# Reading an antibody interface on an EVE domain-containing protein

The target is an EVE domain-containing protein from Cyanobacteriota, and its sequence here may be one domain of a larger protein: MAYWLLKSEPHVYSYADLERDRQTIWDGVNNNLALKYIRTMQPKDLALIYHTGDERRAIGIAEVISLPYVDPKLDDPKRAVVDVKAVRSLPQPVTLAQIKQDPDFEGFDLIRISRLSVVPVSEVHWQKILKLAEL

The binder is an antibody Fv, with a heavy chain (HC) and a light chain (LC). The starting sequences: VH: EVQLVESGGGLVQPGGSLRLSCATSGYYSSSGVTHWVRQAPGKGLEWVASIEYSGSKTNYNQRFKGRFTISLDKSKRTAYLQMNSLRAEDTAVYYCASVGIMSKTYWGQGTLVTVSS VL: DIQMTQSPSSLSASVGDRVTITCRASQSLDDIVLTFLHWYQQKPGKAPKVLISYANRLKSGVPSRFSGSGSGTDFTLTISSLQPEDFATYYCQHSLVYPYTFGQGTKVEIK

Predicted complex (target, then binder):
Amino acid sequence: MAYWLLKSEPHVYSYADLERDRQTIWDGVNNNLALKYIRTMQPKDLALIYHTGDERRAIGIAEVISLPYVDPKLDDPKRAVVDVKAVRSLPQPVTLAQIKQDPDFEGFDLIRISRLSVVPVSEVHWQKILKLAEL
Amino acid sequence: EVQLVESGGGLVQPGGSLRLSCATSGYYSSSGVTHWVRQAPGKGLEWVASIEYSGSKTNYNQRFKGRFTISLDKSKRTAYLQMNSLRAEDTAVYYCASVGIMSKTYWGQGTLVTVSS
Amino acid sequence: DIQMTQSPSSLSASVGDRVTITCRASQSLDDIVLTFLHWYQQKPGKAPKVLISYANRLKSGVPSRFSGSGSGTDFTLTISSLQPEDFATYYCQHSLVYPYTFGQGTKVEIK
């Protein structure tokens, strides 16, 4: 089981939208490193859904429910996608500011690579985020 | 919120040409696809053509045999359907539809093309 | 080209009835993880609206009385308890390969 963080602009697709839909294709990723990470995902992997823009916070948990596959609306084999489903919202959102001020997150790619939309999360960082979220 | 607005429909004589526009407002995905779908009066839906936002991939329904050309102006966020050598059987409401991020689908309200002498 | 055949072409039913519409494709619409079959509703004078994508994925805002099932070549749209606002024409459509094609439509009338 691996842990991820998936970025989304909330006015485009929010965690509330994912809860309403129950599941969705997680597409729109075009960065090569992010696509490489998507191609390593497996069913049962967990992801934080992170709202970008003015919010800049993790807001909920999703589960990967498919193997990687090619975006079905495009004829481009490089555009890997997965399906995800909503699991639960975080009792307390976890902000980027909270993460940046905590030295336990040194080296976390959310901080290091600010434009990366698919971020691997170590188990240690995952558990720390859950604790900050009061889970 | 994404909105699609078609324009350019109207009355045209057989053998004439017409260019339809599909303007997109709101969020515009670089990984999106725009389609044209038509519906003759009292008939079902017929897929016409598609264009990926990249502009590198277009696809056509061969029933129109090169009479129709889809294109995209990214700076105007507008797709076009150039229709040439029009025939009476091309009379239809022409819809544009967009499939974007998270497979969200949007439809315009359509523009009527009437091909008649 | 893949041919899409719907049945019936039209039906009349009472409010509260369970309604079933079938769609058959001339070849399998299954791929590795997806089934490329979609259902649309179109009311008179309006643009089509997607109800169900990939055979069984209910679109956001669509009432739960709508459901889709099937795989391979045979698909079903079900309305579990027909409501007055469900008067419309329903289409199946595939997106497996170009050209995309629609079924001929099924007109649902309320008695």

Residues are numbered sequentially along each chain, not by an antibody scheme. Structures and binding changes alike come from computation; nothing here is measured at the bench.

What does the site offer? It mixes greasy and aromatic residues (target Val12, Tyr13, Ile25, Trp26, Tyr69, Pro72, Leu74) with charged ones (target Asp17, Arg20, Asp21, Asp27, Lys73, Asp75, Asp83). In the starting model, HC covers Val12, Tyr13, Trp26 and the stretch from Lys73 to Asp75, while LC covers Tyr69 and Pro72 and reaches Ile25, Arg20, Asp21 and Asp83. Each design below changes the template, meaning the best design so far.

## CDR-H3 and the light-chain face

HC Ile101 sits in CDR-H3. What does the design with HC Ile101 to Ser do?

Result: predicted binding is sharply reduced, and the template stays as it is. Ile101 packs against target Val12. The model finds no reliable placement for Ser101, so its contacts are unknown. A likely reason is that a small, polar side chain offers Val12 less greasy surface.

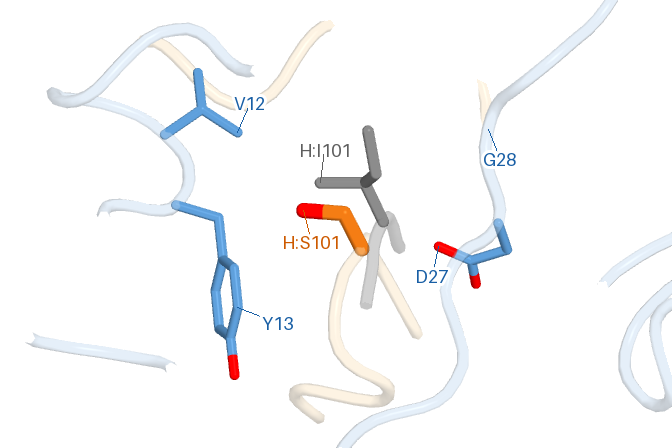
HC Ile101 to Ser, laid onto the template's pose, with target Val12, Tyr13, Asp27 and Gly28 drawn; the old side chain is gray, the new one orange and the target blue. In every panel, a dashed line is a polar contact in that particular model; the text goes by what most predictions agree on, which may be fewer bonds.

LC Ser60 belongs to CDR-L2. Can it take a negative charge, through LC Ser60 to Asp?

Result: the substitution is computed to be strongly unfavorable, and the template is kept. Ser60 hydrogen-bonds to target Arg20 and Asp21. Asp60 has no dependable modelled position. Arg20 might welcome it, but Asp21 carries the same charge, and that repulsion may be what costs the design.

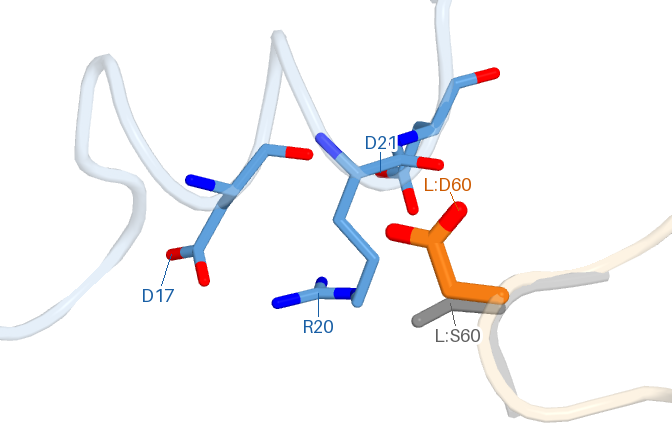
LC Ser60 to Asp, laid onto the template's pose, near target Asp17, Arg20 and Asp21.

LC Leu34 is in CDR-L1. What follows from LC Leu34 to Arg?

Result: predicted binding falls by a large margin, so Leu34 remains in the template. Leu34 rests on target Tyr69 and Pro72, whereas Arg34 cannot be placed with confidence. Presumably a long, charged side chain is a poor replacement for a greasy one beside these two residues.

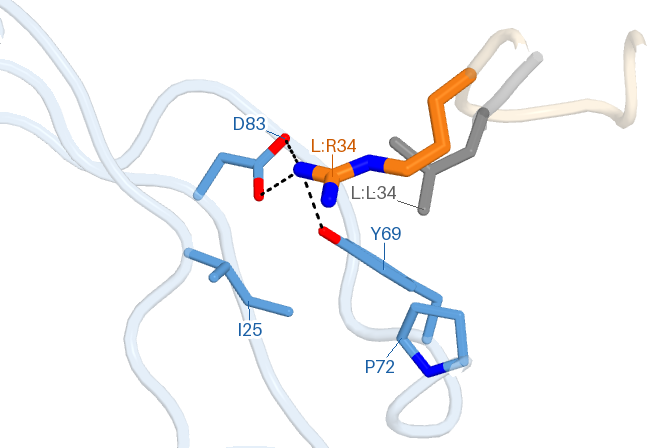
LC Leu34 to Arg, with target Ile25, Tyr69, Pro72 and Asp83 drawn.

## Around Tyr13, Trp26 and Tyr69

Two CDR-H3 positions change together here: HC Met102 to Trp and HC Lys104 to Leu. Does more bulk at one and no charge at the other help?

Result: the pair is computed to be highly unfavorable, and neither substitution is carried forward. Met102 packs on target Tyr13 and Trp26, and its backbone hydrogen-bonds to Asp27; Lys104 lies against Tyr13. Neither replacement has a trustworthy pose. Trp may be too large for Met's place, but the design cannot say which change does the harm.

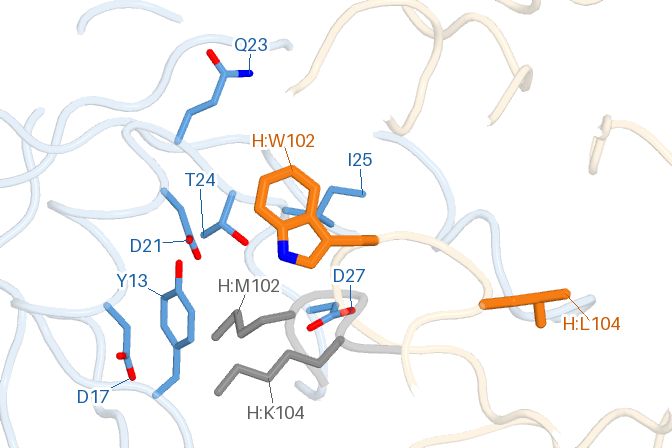
HC Met102 to Trp and HC Lys104 to Leu, laid onto the template's pose, near target Tyr13, Asp17, Asp21, Gln23, Thr24, Ile25 and Asp27.

What if one substitution falls on each chain: HC Ile101 to Met in CDR-H3, and LC Val33 to Glu in CDR-L1?

Result: predicted binding is much reduced, and the template holds. Ile101 meets target Val12 and LC Val33 meets target Tyr69; both new side chains are left without a clear position. Met101 stays nonpolar, so the charge brought by Glu33 is the more obvious suspect, though the two are never separated.

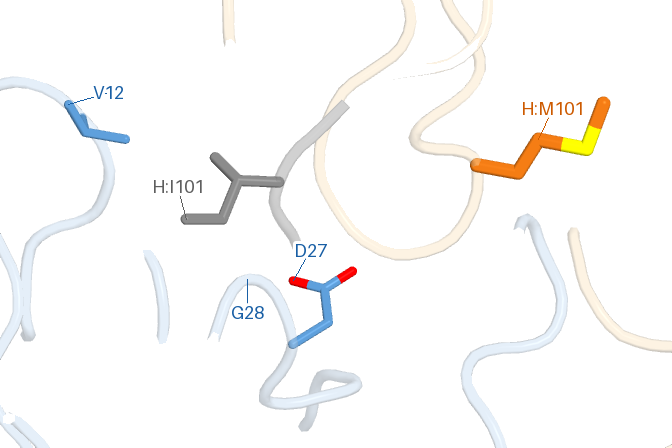
HC Ile101 to Met, laid onto the template's pose, with target Val12, Asp27 and Gly28 drawn.

Back to CDR-L1: if a positive charge is one test of LC Leu34, what does a negative one do, in LC Leu34 to Glu?

Result: this too is computed to be far less favorable than the template, which keeps Leu34. The contacts at stake are again target Tyr69 and Pro72, and Glu34 has no settled placement. Since Arg and Glu both fail in the predictions, the likelier problem is charge itself, not its sign.

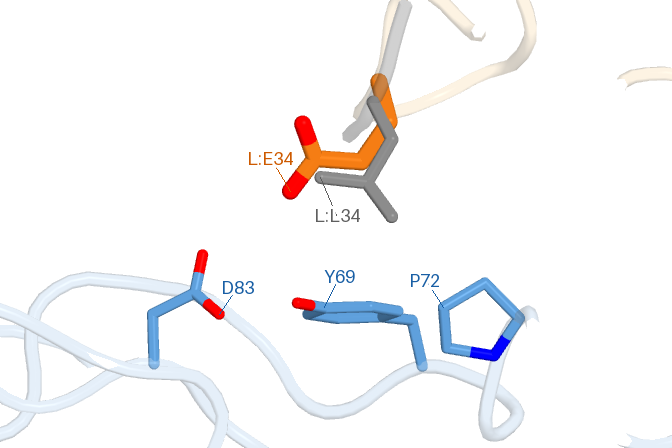
LC Leu34 to Glu, laid onto the template's pose, near target Tyr69, Pro72 and Asp83.

Can neighboring CDR-H3 residues accept modest changes, HC Ile101 to Thr together with HC Met102 to Leu?

Result: no, predicted binding drops heavily, and both substitutions are set aside. The original pair covers target Val12, Tyr13 and Trp26, with Met102's backbone bonded to Asp27. The model is unsure where Thr101 and Leu102 go. Thr adds polarity where Ile has none, a plausible cost, but the blame cannot be divided.

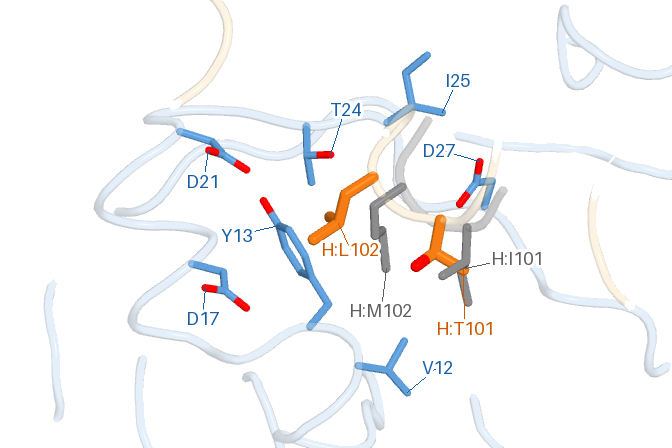
HC Ile101 to Thr and HC Met102 to Leu, laid onto the template's pose, with target Val12, Tyr13, Asp17, Asp21, Thr24, Ile25 and Asp27 drawn.

## The middle of CDR-H3

HC Gly100 has no side chain beyond a hydrogen. What does HC Gly100 to Met add?

Result: predicted binding is improved, and Met100 enters the template. Yet the listed contacts hardly move: Gly100 only grazes target Asp27 and Lys73, and so does Met100. The contacts do not explain the gain.

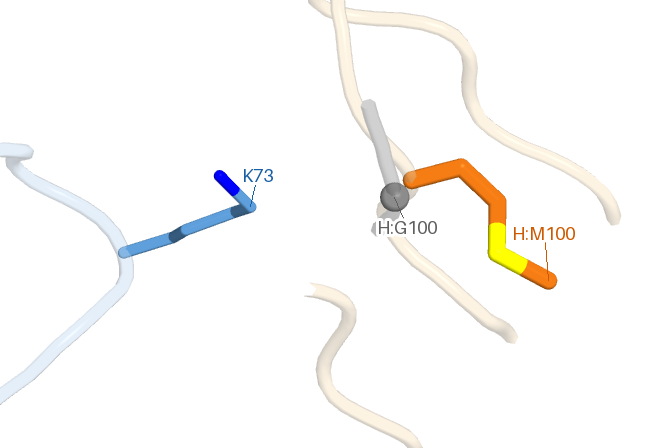
HC Gly100 to Met, with target Lys73 drawn.

Now run that position backward, HC Met100 to Gly, while also making LC Val97 to Ile in CDR-L3. Where does the design land?

Result: it is computed to be strongly unfavorable, and Met100 and Val97 both stay in the template. Position 100 keeps its same light touch on target Asp27 and Lys73, and LC position 97 has no steady target contact before or after. The drop agrees with the preference for Met100, but Ile97 may contribute, and the contacts settle nothing.

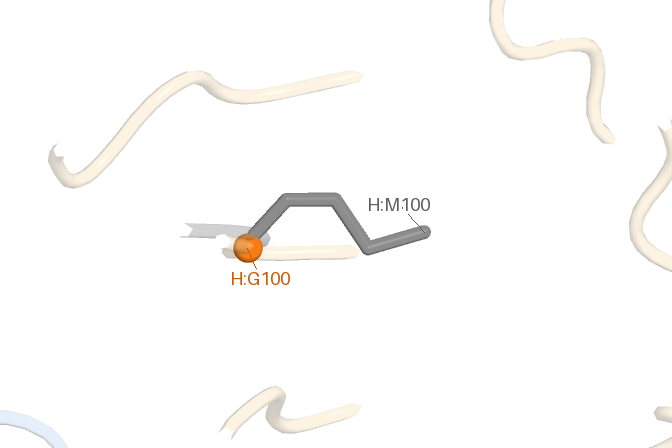
HC Met100 to Gly, with no target residue close enough to be drawn.

One step along the loop, is HC Val99 to Leu, a slightly larger greasy residue, an easy exchange?

Result: predicted binding is greatly reduced, and Val99 stays. Val99 packs on target Lys73; Leu99 cannot be positioned reliably. Polarity barely changes, so the added size is the natural suspect.

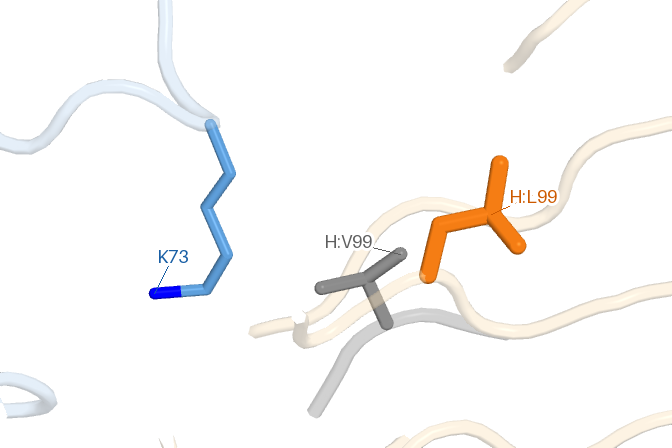
HC Val99 to Leu, laid onto the template's pose, near target Lys73.

## Charged partners on the target

What happens when HC Tyr28 to Phe, in CDR-H1, is joined by HC Lys104 to Arg, in CDR-H3?

Result: the pair is computed to be favorable, and both substitutions join the template. Position 28 has no steady target contact either way. Lys104 packs on target Tyr13 and forms a salt bridge with Asp21; Arg104 keeps Tyr13 and pairs with Asp17 instead. Both lie near the like charge of target Arg20. The new pairing may help, but Phe28 could share the credit.

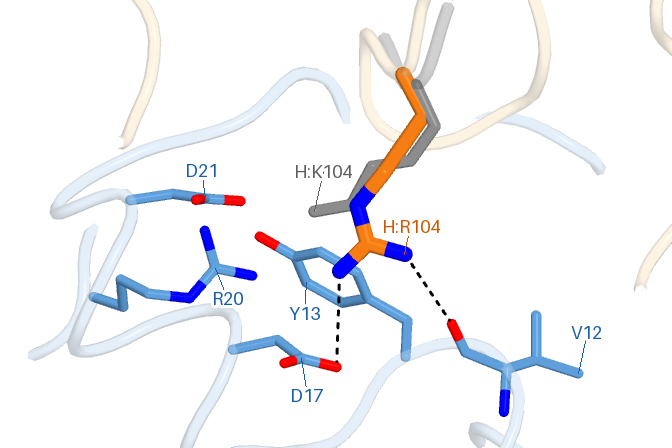
HC Lys104 to Arg, with target Val12, Tyr13, Asp17, Arg20 and Asp21 drawn.

Suppose one positive charge is removed and another added: HC Lys57 to Asn in CDR-H2, HC Ile101 to Arg in CDR-H3. Is that a fair trade?

Result: predicted binding is far lower, and the template keeps Lys57 and Ile101. Lys57 packs on target Asp75 and forms a salt bridge with it, a bond that neutral Asn cannot make. Ile101 now packs on target Val12 and Asp27. Neither new residue has a firm pose, and the two effects remain tangled.

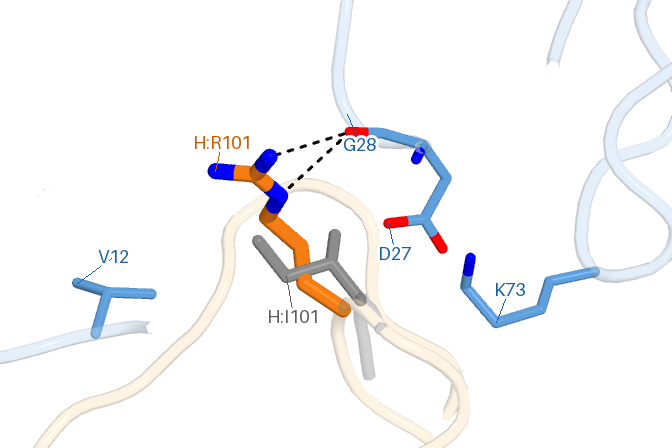
HC Ile101 to Arg, with target Val12, Asp27, Gly28 and Lys73 drawn.

Does the kind of positive charge matter at HC 104? Take HC Arg104 to Lys, alongside LC Tyr54 to Glu in CDR-L2.

Result: the combination is computed to be very unfavorable, and neither substitution is retained. Arg104 holds target Tyr13 and Asp17; LC Tyr54 packs on target Ile25 and Pro72. Both replacements lack a dependable placement. Glu puts a charge beside greasy residues, a probable cost, so the drop cannot be pinned on Lys104.

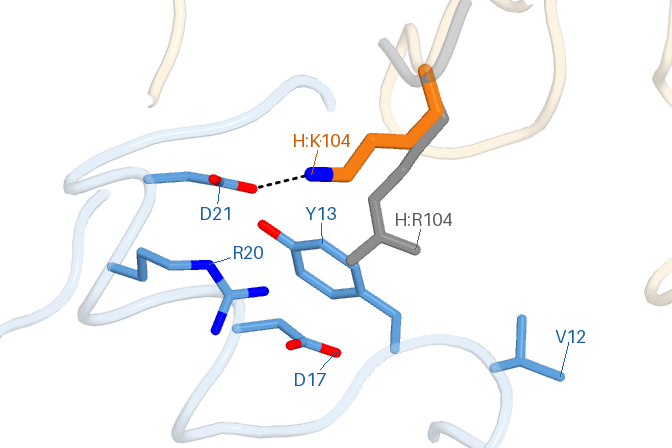
HC Arg104 to Lys, near target Val12, Tyr13, Asp17, Arg20 and Asp21.

## Both chains, from Asp27 to Arg20

How gentle must a change be? Try HC Ile101 to Val with LC Tyr54 to Phe.

Result: predicted binding is essentially unchanged, and the template is not replaced. Val101 keeps target Asp27 but loses its packing on Val12. Phe54 still packs on target Ile25 and Pro72, while LC Ser60 loses its hydrogen bond to Arg20. Each new residue resembles the old one, which probably explains the small effect.

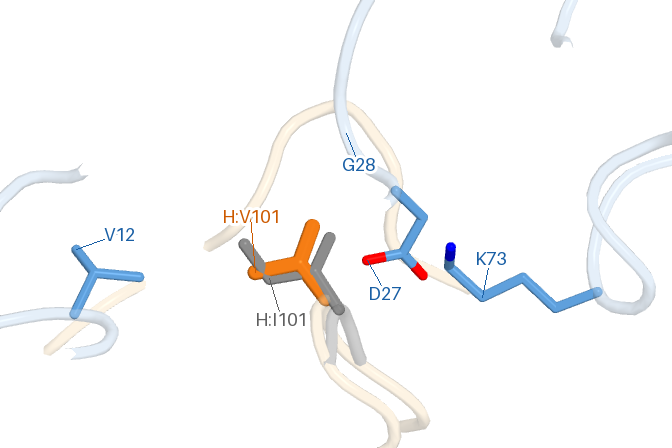
HC Ile101 to Val, with target Val12, Asp27, Gly28 and Lys73 drawn.

Does LC Ser60 to Asp fare differently when HC Gly32 to Leu, in CDR-H1, accompanies it?

Result: predicted binding is again much worse, and both substitutions are dropped. This time Asp60 is placed: it forms a salt bridge with target Arg20 but sits close to the like charge of Asp21. HC Gly32 only brushes target Lys73, and Leu32 has no steady contact. The backbone hydrogen bond from HC Met102 to target Thr24 also disappears. Repulsion from Asp21 may outweigh the new salt bridge, though Leu32 may add to the loss.

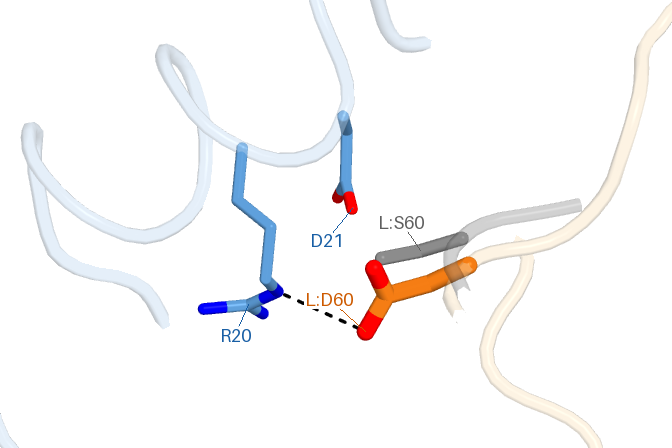
LC Ser60 to Asp, near target Arg20 and Asp21.

## CDR-H2 and the CDR-1 loops

What if a charge gives way to a greasy side chain in HC Glu52 to Ile, while LC Phe36 to Leu trims a ring in CDR-L1?

Result: predicted binding is improved, and the template takes up both. The side chain of Glu52 packs on target Leu74 and hydrogen-bonds to the backbone of Asp75; Ile52 gives up that bond and packs on both residues. LC Phe36 packs on target Pro72, which Leu36 just grazes. Removing a negative charge near Asp75 may help, but the pair is tested only together.

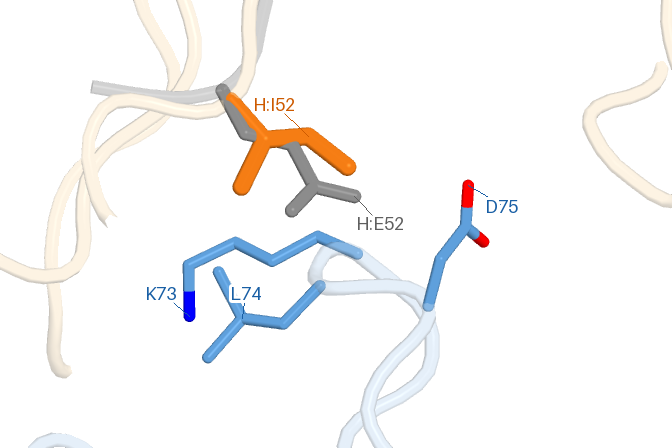
HC Glu52 to Ile, with target Lys73, Leu74 and Asp75 drawn.

Can a negative charge move between chains, by HC Ser30 to Asp in CDR-H1 and LC Asp30 to Ser in CDR-L1?

Result: predicted binding stays about the same, and the template stands. Neither position has a steady target contact before or after, which fits the lack of effect.

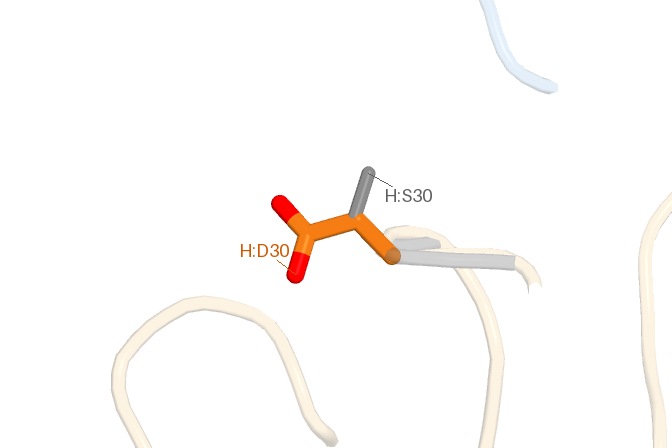
HC Ser30 to Asp, with no target residue close enough to be drawn.

## The resulting interface

The best design carries HC Tyr28 to Phe, Glu52 to Ile, Gly100 to Met and Lys104 to Arg, plus LC Phe36 to Leu. Its predicted binding is far better than the start's, and its modelled interface is confident; whether it truly binds is unknown. Its sequences: VH: EVQLVESGGGLVQPGGSLRLSCATSGYFSSSGVTHWVRQAPGKGLEWVASIIYSGSKTNYNQRFKGRFTISLDKSKRTAYLQMNSLRAEDTAVYYCASVMIMSRTYWGQGTLVTVSS VL: DIQMTQSPSSLSASVGDRVTITCRASQSLDDIVLTLLHWYQQKPGKAPKVLISYANRLKSGVPSRFSGSGSGTDFTLTISSLQPEDFATYYCQHSLVYPYTFGQGTKVEIK

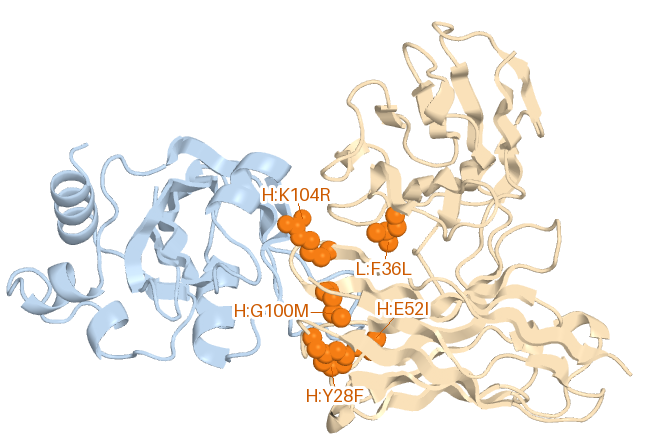
The whole final complex, target pale blue and binder pale orange, with side chains that differ from the start as orange spheres.

## What this target wants from a binder

The predictions favor a greasy core in CDR-H3. Beside target Val12 and Asp27, HC 101 wants Ile; Val appears tolerable, while Ser alone is costly, and Thr, Arg and Met fail only in company. HC 99 favors Val over Leu against target Lys73. HC 102 keeps Met on target Tyr13 and Trp26, though Trp and Leu are never tried there alone. Met at HC 100 is favored over Gly, for reasons the contacts leave open.

On the light chain, LC 34 should stay nonpolar against target Tyr69 and Pro72: either charge is predicted to hurt. LC 54 suits an aromatic ring on target Ile25 and Pro72. LC 60 favors small, neutral Ser near target Asp21, and Asp is best avoided.

At the charged edges, HC 104 seems to prefer Arg, within reach of target Asp17, and HC 57 keeps Lys beside target Asp75. At HC 52, Ile on target Leu74 and Asp75 looks better than Glu. These three rest on paired substitutions, so they are leads to test singly, not settled rules.